# Substitutions in a nanobody against a YlxP-like protein

The target is a YlxP-like protein from Natranaerobiales: MEVGILEIDISIGGIRSLKEKRKILKSTITRLKNKFNLSVAEVGYHDKWQRATLGVAAVSTDKRYLDKILQKSIDMLEKEGHFELIDYQMYFW

The starting nanobody, numbered sequentially along its chain: QVQLVESGGGLVQAGGSLRLSCAASGSISSIYRMGWYRQAPGKERELVAAITSDGDIDYADSVKGRFTISRDNAKNTVYLQMNSLKPEDTAVYYCNFILTSDISGGIRYRRYWGKGTPVTVSS

Predicted starting complex, target first:
Amino acid sequence: MEVGILEIDISIGGIRSLKEKRKILKSTITRLKNKFNLSVAEVGYHDKWQRATLGVAAVSTDKRYLDKILQKSIDMLEKEGHFELIDYQMYFW
Amino acid sequence: QVQLVESGGGLVQAGGSLRLSCAASGSISSIYRMGWYRQAPGKERELVAAITSDGDIDYADSVKGRFTISRDNAKNTVYLQMNSLKPEDTAVYYCNFILTSDISGGIRYRRYWGKGTPVTVSS
Repeated sequence: MEVGILEIDISIGGIRSLKEKRKILKSTITRLKNKFNLSVAEVGYHDKWQRATLGVAAVSTDKRYLDKILQKSIDMLEKEGHFELIDYQMYFW
Repeated sequence: QVQLVESGGGLVQAGGSLRLSCAASGSISSIYRMGWYRQAPGKERELVAAITSDGDIDYADSVKGRFTISRDNAKNTVYLQMNSLKPEDTAVYYCNFILTSDISGGIRYRRYWGKGTPVTVSS
């Protein structure tokens, strides 16, 4: 059993409030959960509209599969026009 | 600190071939993945081909059998051989590197993008 944990640091532009940030993140988190069957939450910068950290977890028997879905998740995030990815970190437990 | 420079794009007639190259320079840590994406006008950027450090290769279905990704690890360079080009292959092609560095308990990943090289395939 492999557990993949991804921490994603993003910068958010073109918004004017924490309310607007939360709308965009909620929509994005829902899409990630539905498309890839991931556990996803905002885990950092809750009080800043220009930044967010997303926490992601997934389980599989195959590390290559986990790597592929996490990279596809990053590709989906980069398509959101408000986001710029700063970096991301992956752990396997 | 990392710069990616693409070359090899241009105008070509349908059925022709092009070879793209992309070299990384600067403070190059471990390279996890090198790849090519493309974006046509009015469309989203899409993966074309990628190769990981352990040799795993992924192609978009639309290019399988026509495009070949390869690399030169000594030069930190990735290539895309594009054969049997079609007008629908017209796009700006971007190279992408994913670099890693070790951190306590894990691995940090950073994505770097080239500025893009235009490819136009005429009928």

All structures and binding effects here are computed estimates, and none has been tested by experiment.

## Round 1: Y32L

Binder Y32, in CDR1, becomes leucine. The starting design cannot be placed reliably on the target, so the tyrosine has no known partners. Judged against this initial reference, Y32L confers diminished predicted binding. The variant's placement is also uncertain, so contacts cannot explain the loss.

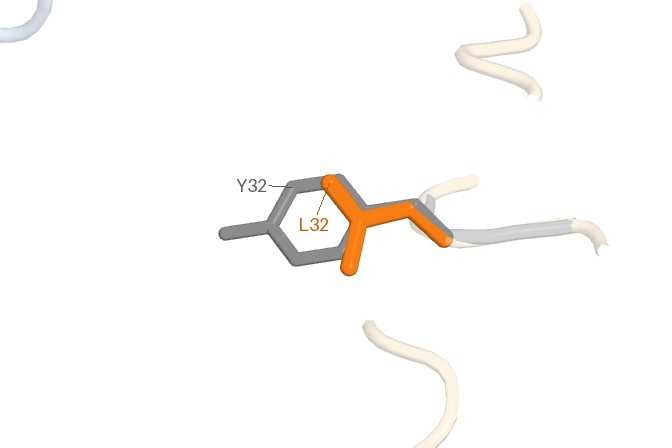
Y32L, with the old binder laid onto the new pose, the old side chain gray and the new one orange; target residues, blue in close-ups, are too distant to appear. Throughout, dashed lines are the polar contacts of just the one model drawn; only those that persist from model to model count as bonds in the text.

## Round 2: Y32G

The same tyrosine becomes glycine, losing its side chain altogether. The sequence containing Y32G is predicted to bind about as tightly as the reference and is not kept. Its pose remains unresolved, but since glycine is tolerated, loss of the ring alone seems unlikely to explain the leucine result.

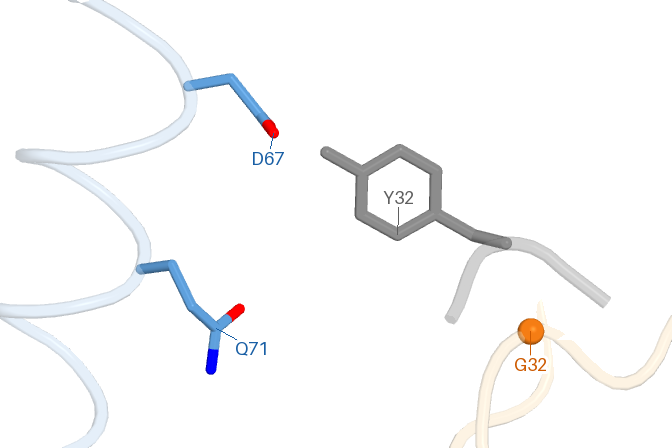
Y32G, with target D67 and Q71.

## Round 3: G106F

Binder G106, a CDR3 residue without assignable contacts, becomes phenylalanine. Modeling suggests that the binder loses affinity. No dependable pose emerges, though a bulky residue may restrict loop shapes that glycine allows.

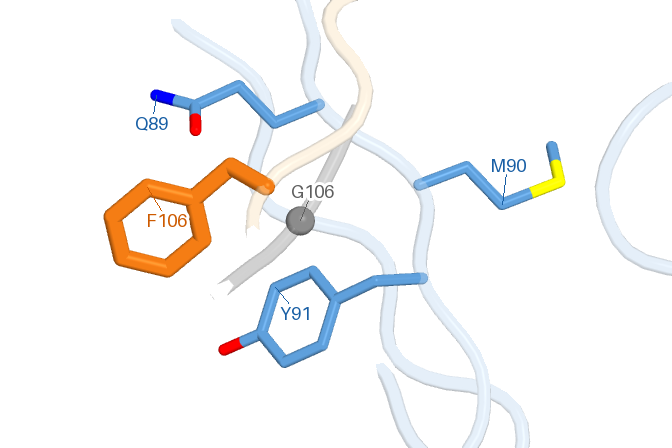
G106F, with target Q89, M90 and Y91.

## Round 4: G106M

The same glycine becomes methionine, a more flexible hydrophobic residue than phenylalanine. The variant's predicted affinity comes out behind the reference. Its contacts are unknown, but the result again fits a loop that prefers a small residue here.

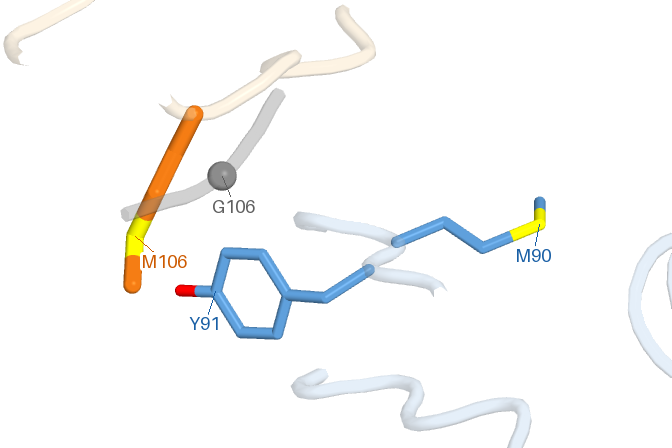
G106M, with target M90 and Y91.

## Round 5: G106L and R111W

In the binder's CDR3, G106 becomes leucine and R111 becomes tryptophan; neither has established partners. The variant's modeled binding is weaker than that of the reference. With paired substitutions and no trustworthy pose, neither can be blamed alone, although every variant that enlarges position 106 has lost ground.

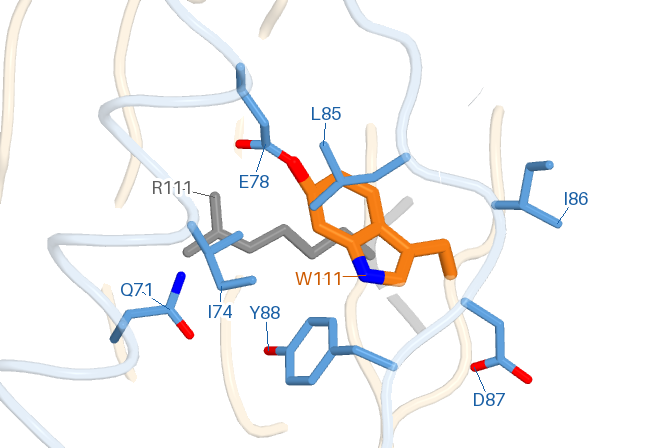
R111W, with target residues including E78, L85, I86 and Y88.

## Round 6: D102S

Binder D102, in CDR3 and likewise without known contacts, becomes serine. Predicted affinity turns out essentially unchanged, and the reference stands. The binder still has no settled position, and this negative charge appears to matter little.

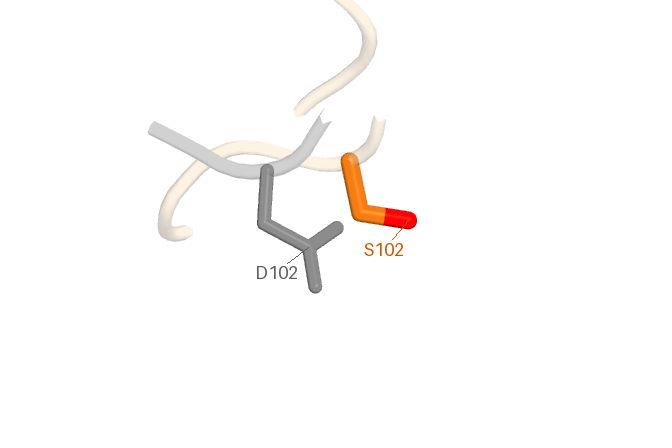
D102S, with no target residue near enough to draw.

## Round 7: Y109V

Binder Y109, whose partners are undetermined, gives way to a short, branched valine in CDR3. Judged against the reference, Y109V confers diminished binding in the model. The aromatic side chain may be useful, but the structure is too uncertain to show how.

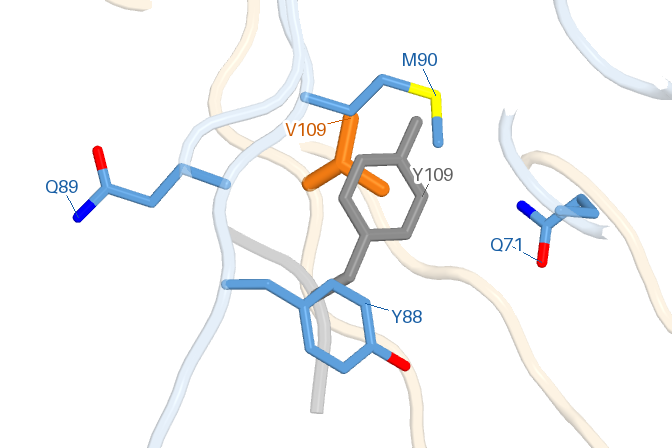
Y109V, with target Q71, Y88, Q89 and M90.

## Round 8: I107T and Y109F

Binder I107 becomes the more polar threonine, while Y109 loses its hydroxyl; neither has defined contacts. The sequence containing both is expected to bind about as tightly as the reference and is set aside. Its pose is unresolved. Keeping the ring at 109 may be enough at this stage, or the substitutions may offset each other.

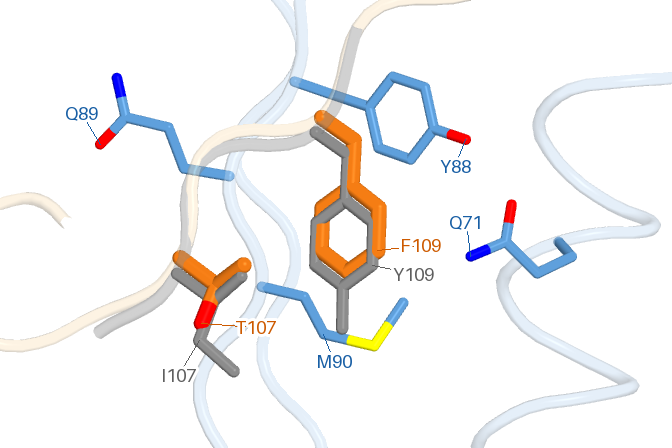
I107T and Y109F, with target Q71, Y88, Q89 and M90.

## Round 9: R33K

Binder R33, in CDR1 and without identifiable partners, becomes lysine, keeping its positive charge. Modeling suggests that the binder gains affinity, and R33K becomes the reference.

The complex now has a credible pose, in which K33 forms salt bridges with D75 and E78 on a target helix. These acids lie about a turn apart, so a single amino group can reach both. Since arginine is also positive, lysine's advantage probably lies in its shorter reach or more compact tip.

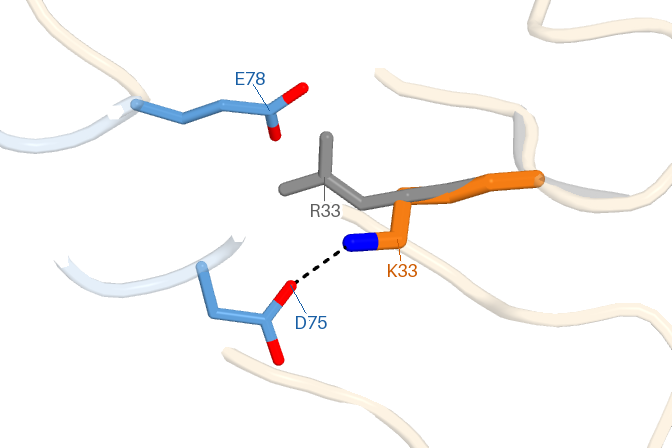
R33K, with the old binder laid onto the new pose beside target D75 and E78.

## Round 10: S104P

Binder S104, in CDR3, only grazes target Y91 and is replaced by proline. The variant's predicted affinity comes out about even with the reference, so serine stays. Proline makes the same marginal contact, suggesting that stiffening this peripheral spot changes little.

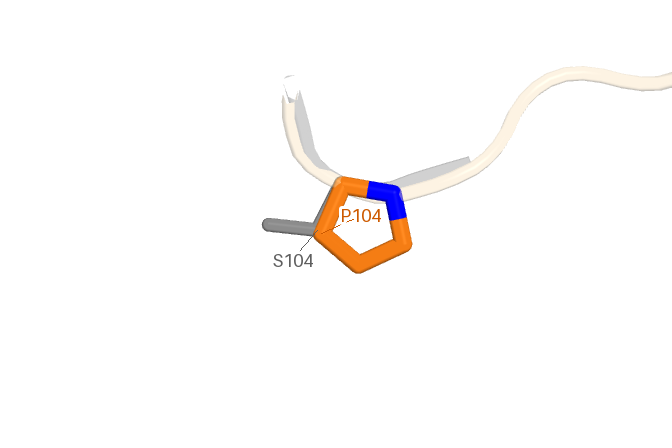
S104P, with no target residue close enough to show.

## Round 11: R111D

Binder R111 now rests against target E78, forms a salt bridge with it and hydrogen-bonds to the backbone of target L85. Aspartate reverses its charge. The variant's computed binding is weaker than that of the reference, and the pose becomes unreliable again. A short acid probably forfeits these contacts and is repelled by E78.

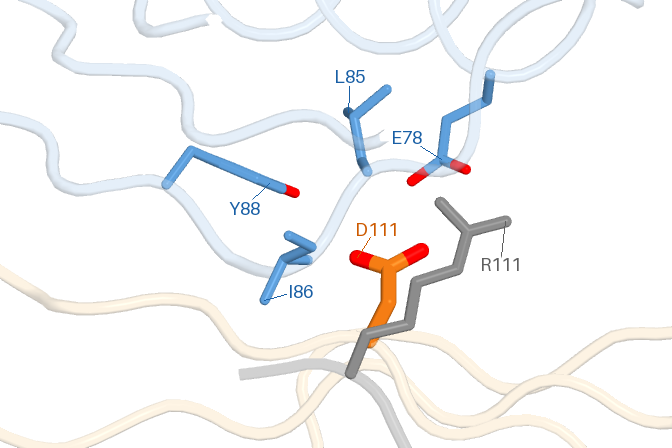
R111D, with target E78, L85, I86 and Y88.

## Round 12: D102P

Binder D102, which has no persistent contact with the target, becomes proline. Predicted affinity turns out about the same, and the substitution is not retained. Proline also finds no lasting partner. As with serine earlier, the position seems tolerant, probably because it lies outside the interface.

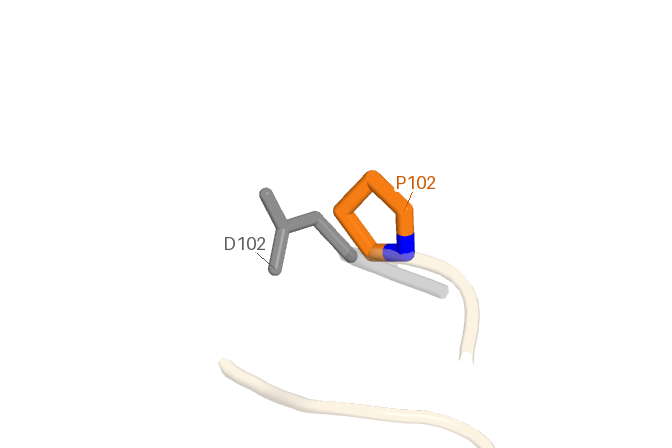
D102P, with no target residue within drawing range.

## Round 13: D58T and R111Y

Binder D58, in CDR2, brushes target K79 and becomes threonine. Binder R111, engaged with target E78 and L85, becomes tyrosine. Judged against the reference, the pair confers greatly improved predicted binding, and both join R33K in the new reference.

T58 makes no consistent contact. Y111 hydrogen-bonds to target E78, lies against E78 and the strand from L85 to Y88, and forms a backbone-to-backbone hydrogen bond with target I86. Elsewhere, binder framework residue R45 gains a salt bridge with target E84. Tyrosine plausibly suits this site because its ring covers the strand while its hydroxyl can reach the helix. The contacts point to position 111, but this round does not separate the substitutions.

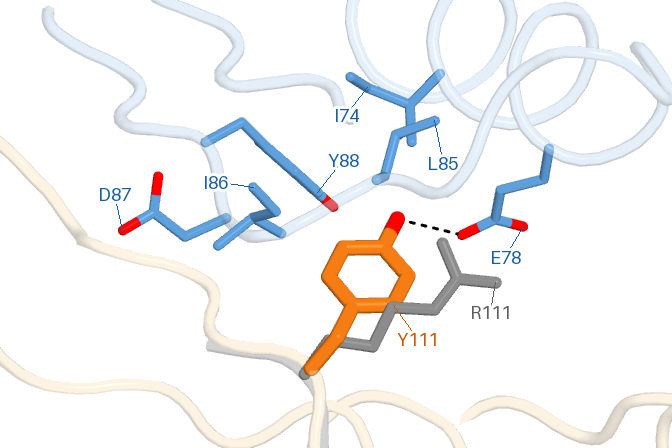
R111Y, with target I74, E78, L85, I86, D87 and Y88.

## Round 14: Y109V

Valine again replaces binder Y109, which in the present reference hydrogen-bonds to target Q71, packs against Q71 and Y88, and pairs with the Y88 backbone. The sequence containing Y109V is predicted to bind more loosely, so tyrosine stays.

Valine keeps the backbone bond and packing with Y88 but loses Q71. Binder K33 also loses its salt bridges, and binder E44 its contact with target G81. A new backbone hydrogen bond between binder G105 and target F92 apparently does not compensate. Tyrosine's reach may help seat the whole binder against the helix.

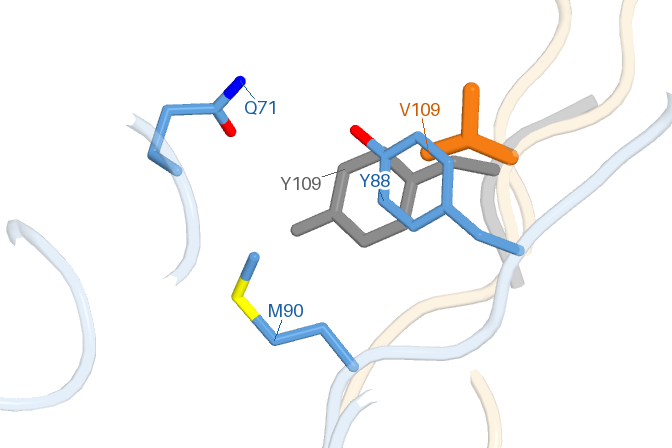
Y109V, with target Q71, Y88 and M90.

## Round 15: I98V

Binder I98, in CDR3, makes only glancing contact with target E78 and is shortened to valine. Modeling suggests that the binder gains affinity, and I98V is carried into the reference. V98 has no stable target contact, so direct interactions do not explain the gain. The smaller side chain may leave neighboring residues more room.

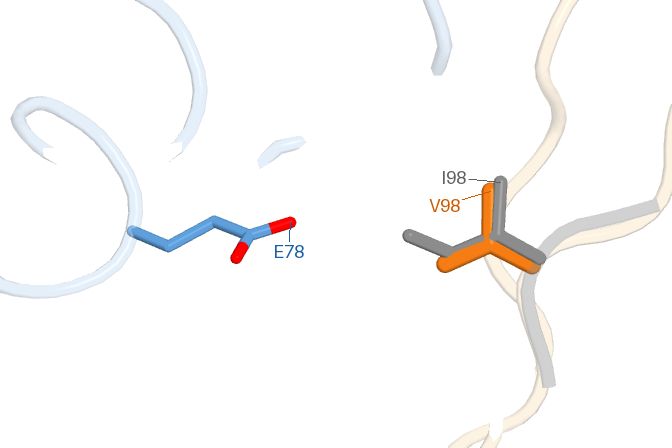
I98V, with target E78.

## Round 16: Y111D

Aspartate replaces binder Y111, which hydrogen-bonds to target E78 and the I86 backbone and nestles against E78, L85, I86 and Y88. The variant's predicted affinity comes out far behind the reference, and the binder can no longer be placed reliably. As with R111D, lost packing and repulsion from E78 are likely causes.

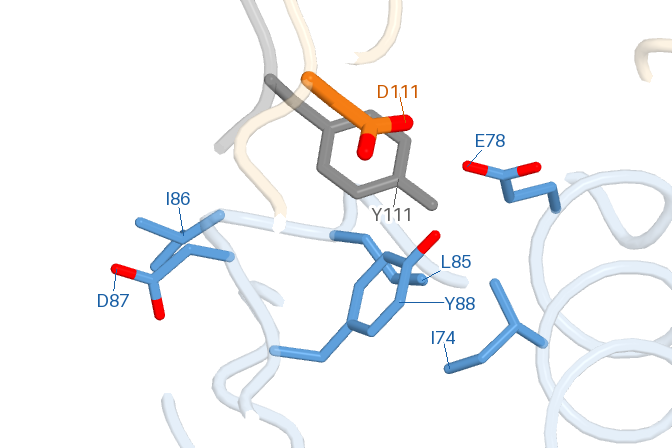
Y111D, with target I74, E78, L85, I86, D87 and Y88.

## Round 17: Y111L

The same tyrosine, spanning the target's helix and strand, becomes leucine. This variant's modeled binding is much weaker than that of the reference.

L111 keeps the backbone bond with target I86 and still touches L85 and Y88, but loses the hydrogen bond to E78 and the packing against E78 and I86. Hydrophobicity alone therefore seems insufficient. Because T58 is present in both designs, the comparison supports an important role for tyrosine itself.

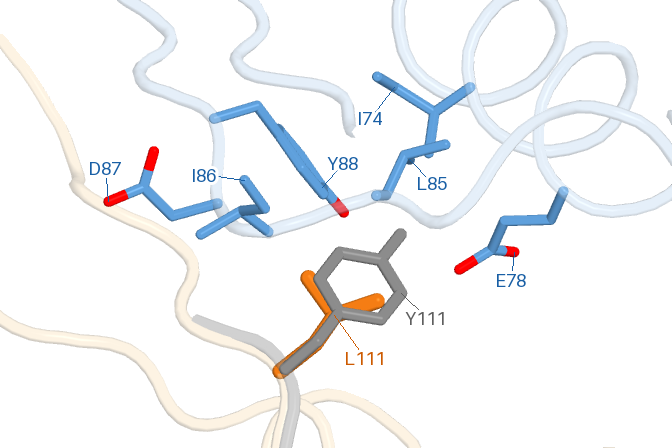
Y111L, with target I74, E78, L85, I86, D87 and Y88.

## The design with R33K, D58T, I98V and R111Y

The best design carries these four substitutions, has a confidently modeled interface and is predicted to bind far better than the start.

Its sequence: QVQLVESGGGLVQAGGSLRLSCAASGSISSIYKMGWYRQAPGKERELVAAITSDGDITYADSVKGRFTISRDNAKNTVYLQMNSLKPEDTAVYYCNFVLTSDISGGIRYRYYWGKGTPVTVSS

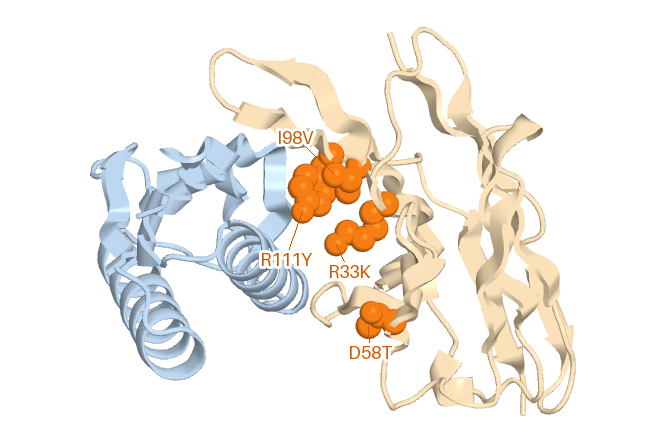
The whole final complex, with the target pale blue, the binder pale orange and the side chains that differ from the start as orange spheres.

## What this target wants from a binder

The predictions favor a CDR3 that runs alongside the target's strand, with binder I107, Y109 and Y111 making backbone hydrogen bonds to target M90, Y88 and I86, respectively. Tyrosine is favored at 109 and 111, where it combines packing on the strand with a hydrogen bond to the helix, at target Q71 and E78 in turn.

Positive binder side chains complement the surrounding acids. Lysine is favored over arginine at 33, facing target D75 and E78, while binder R45 pairs with target E84 and binder R108 with target D87. Binder Y32, E44, I103, R110 and W113 add further packing, and valine is preferred to isoleucine at 98.

The predictions argue against aspartate or leucine at binder position 111 and valine at 109. Leucine at 32 and large hydrophobic residues at 106 are also disfavored, though that evidence comes from designs with uncertain poses. The substitutions tried at 102 and 104 offer no expected gain.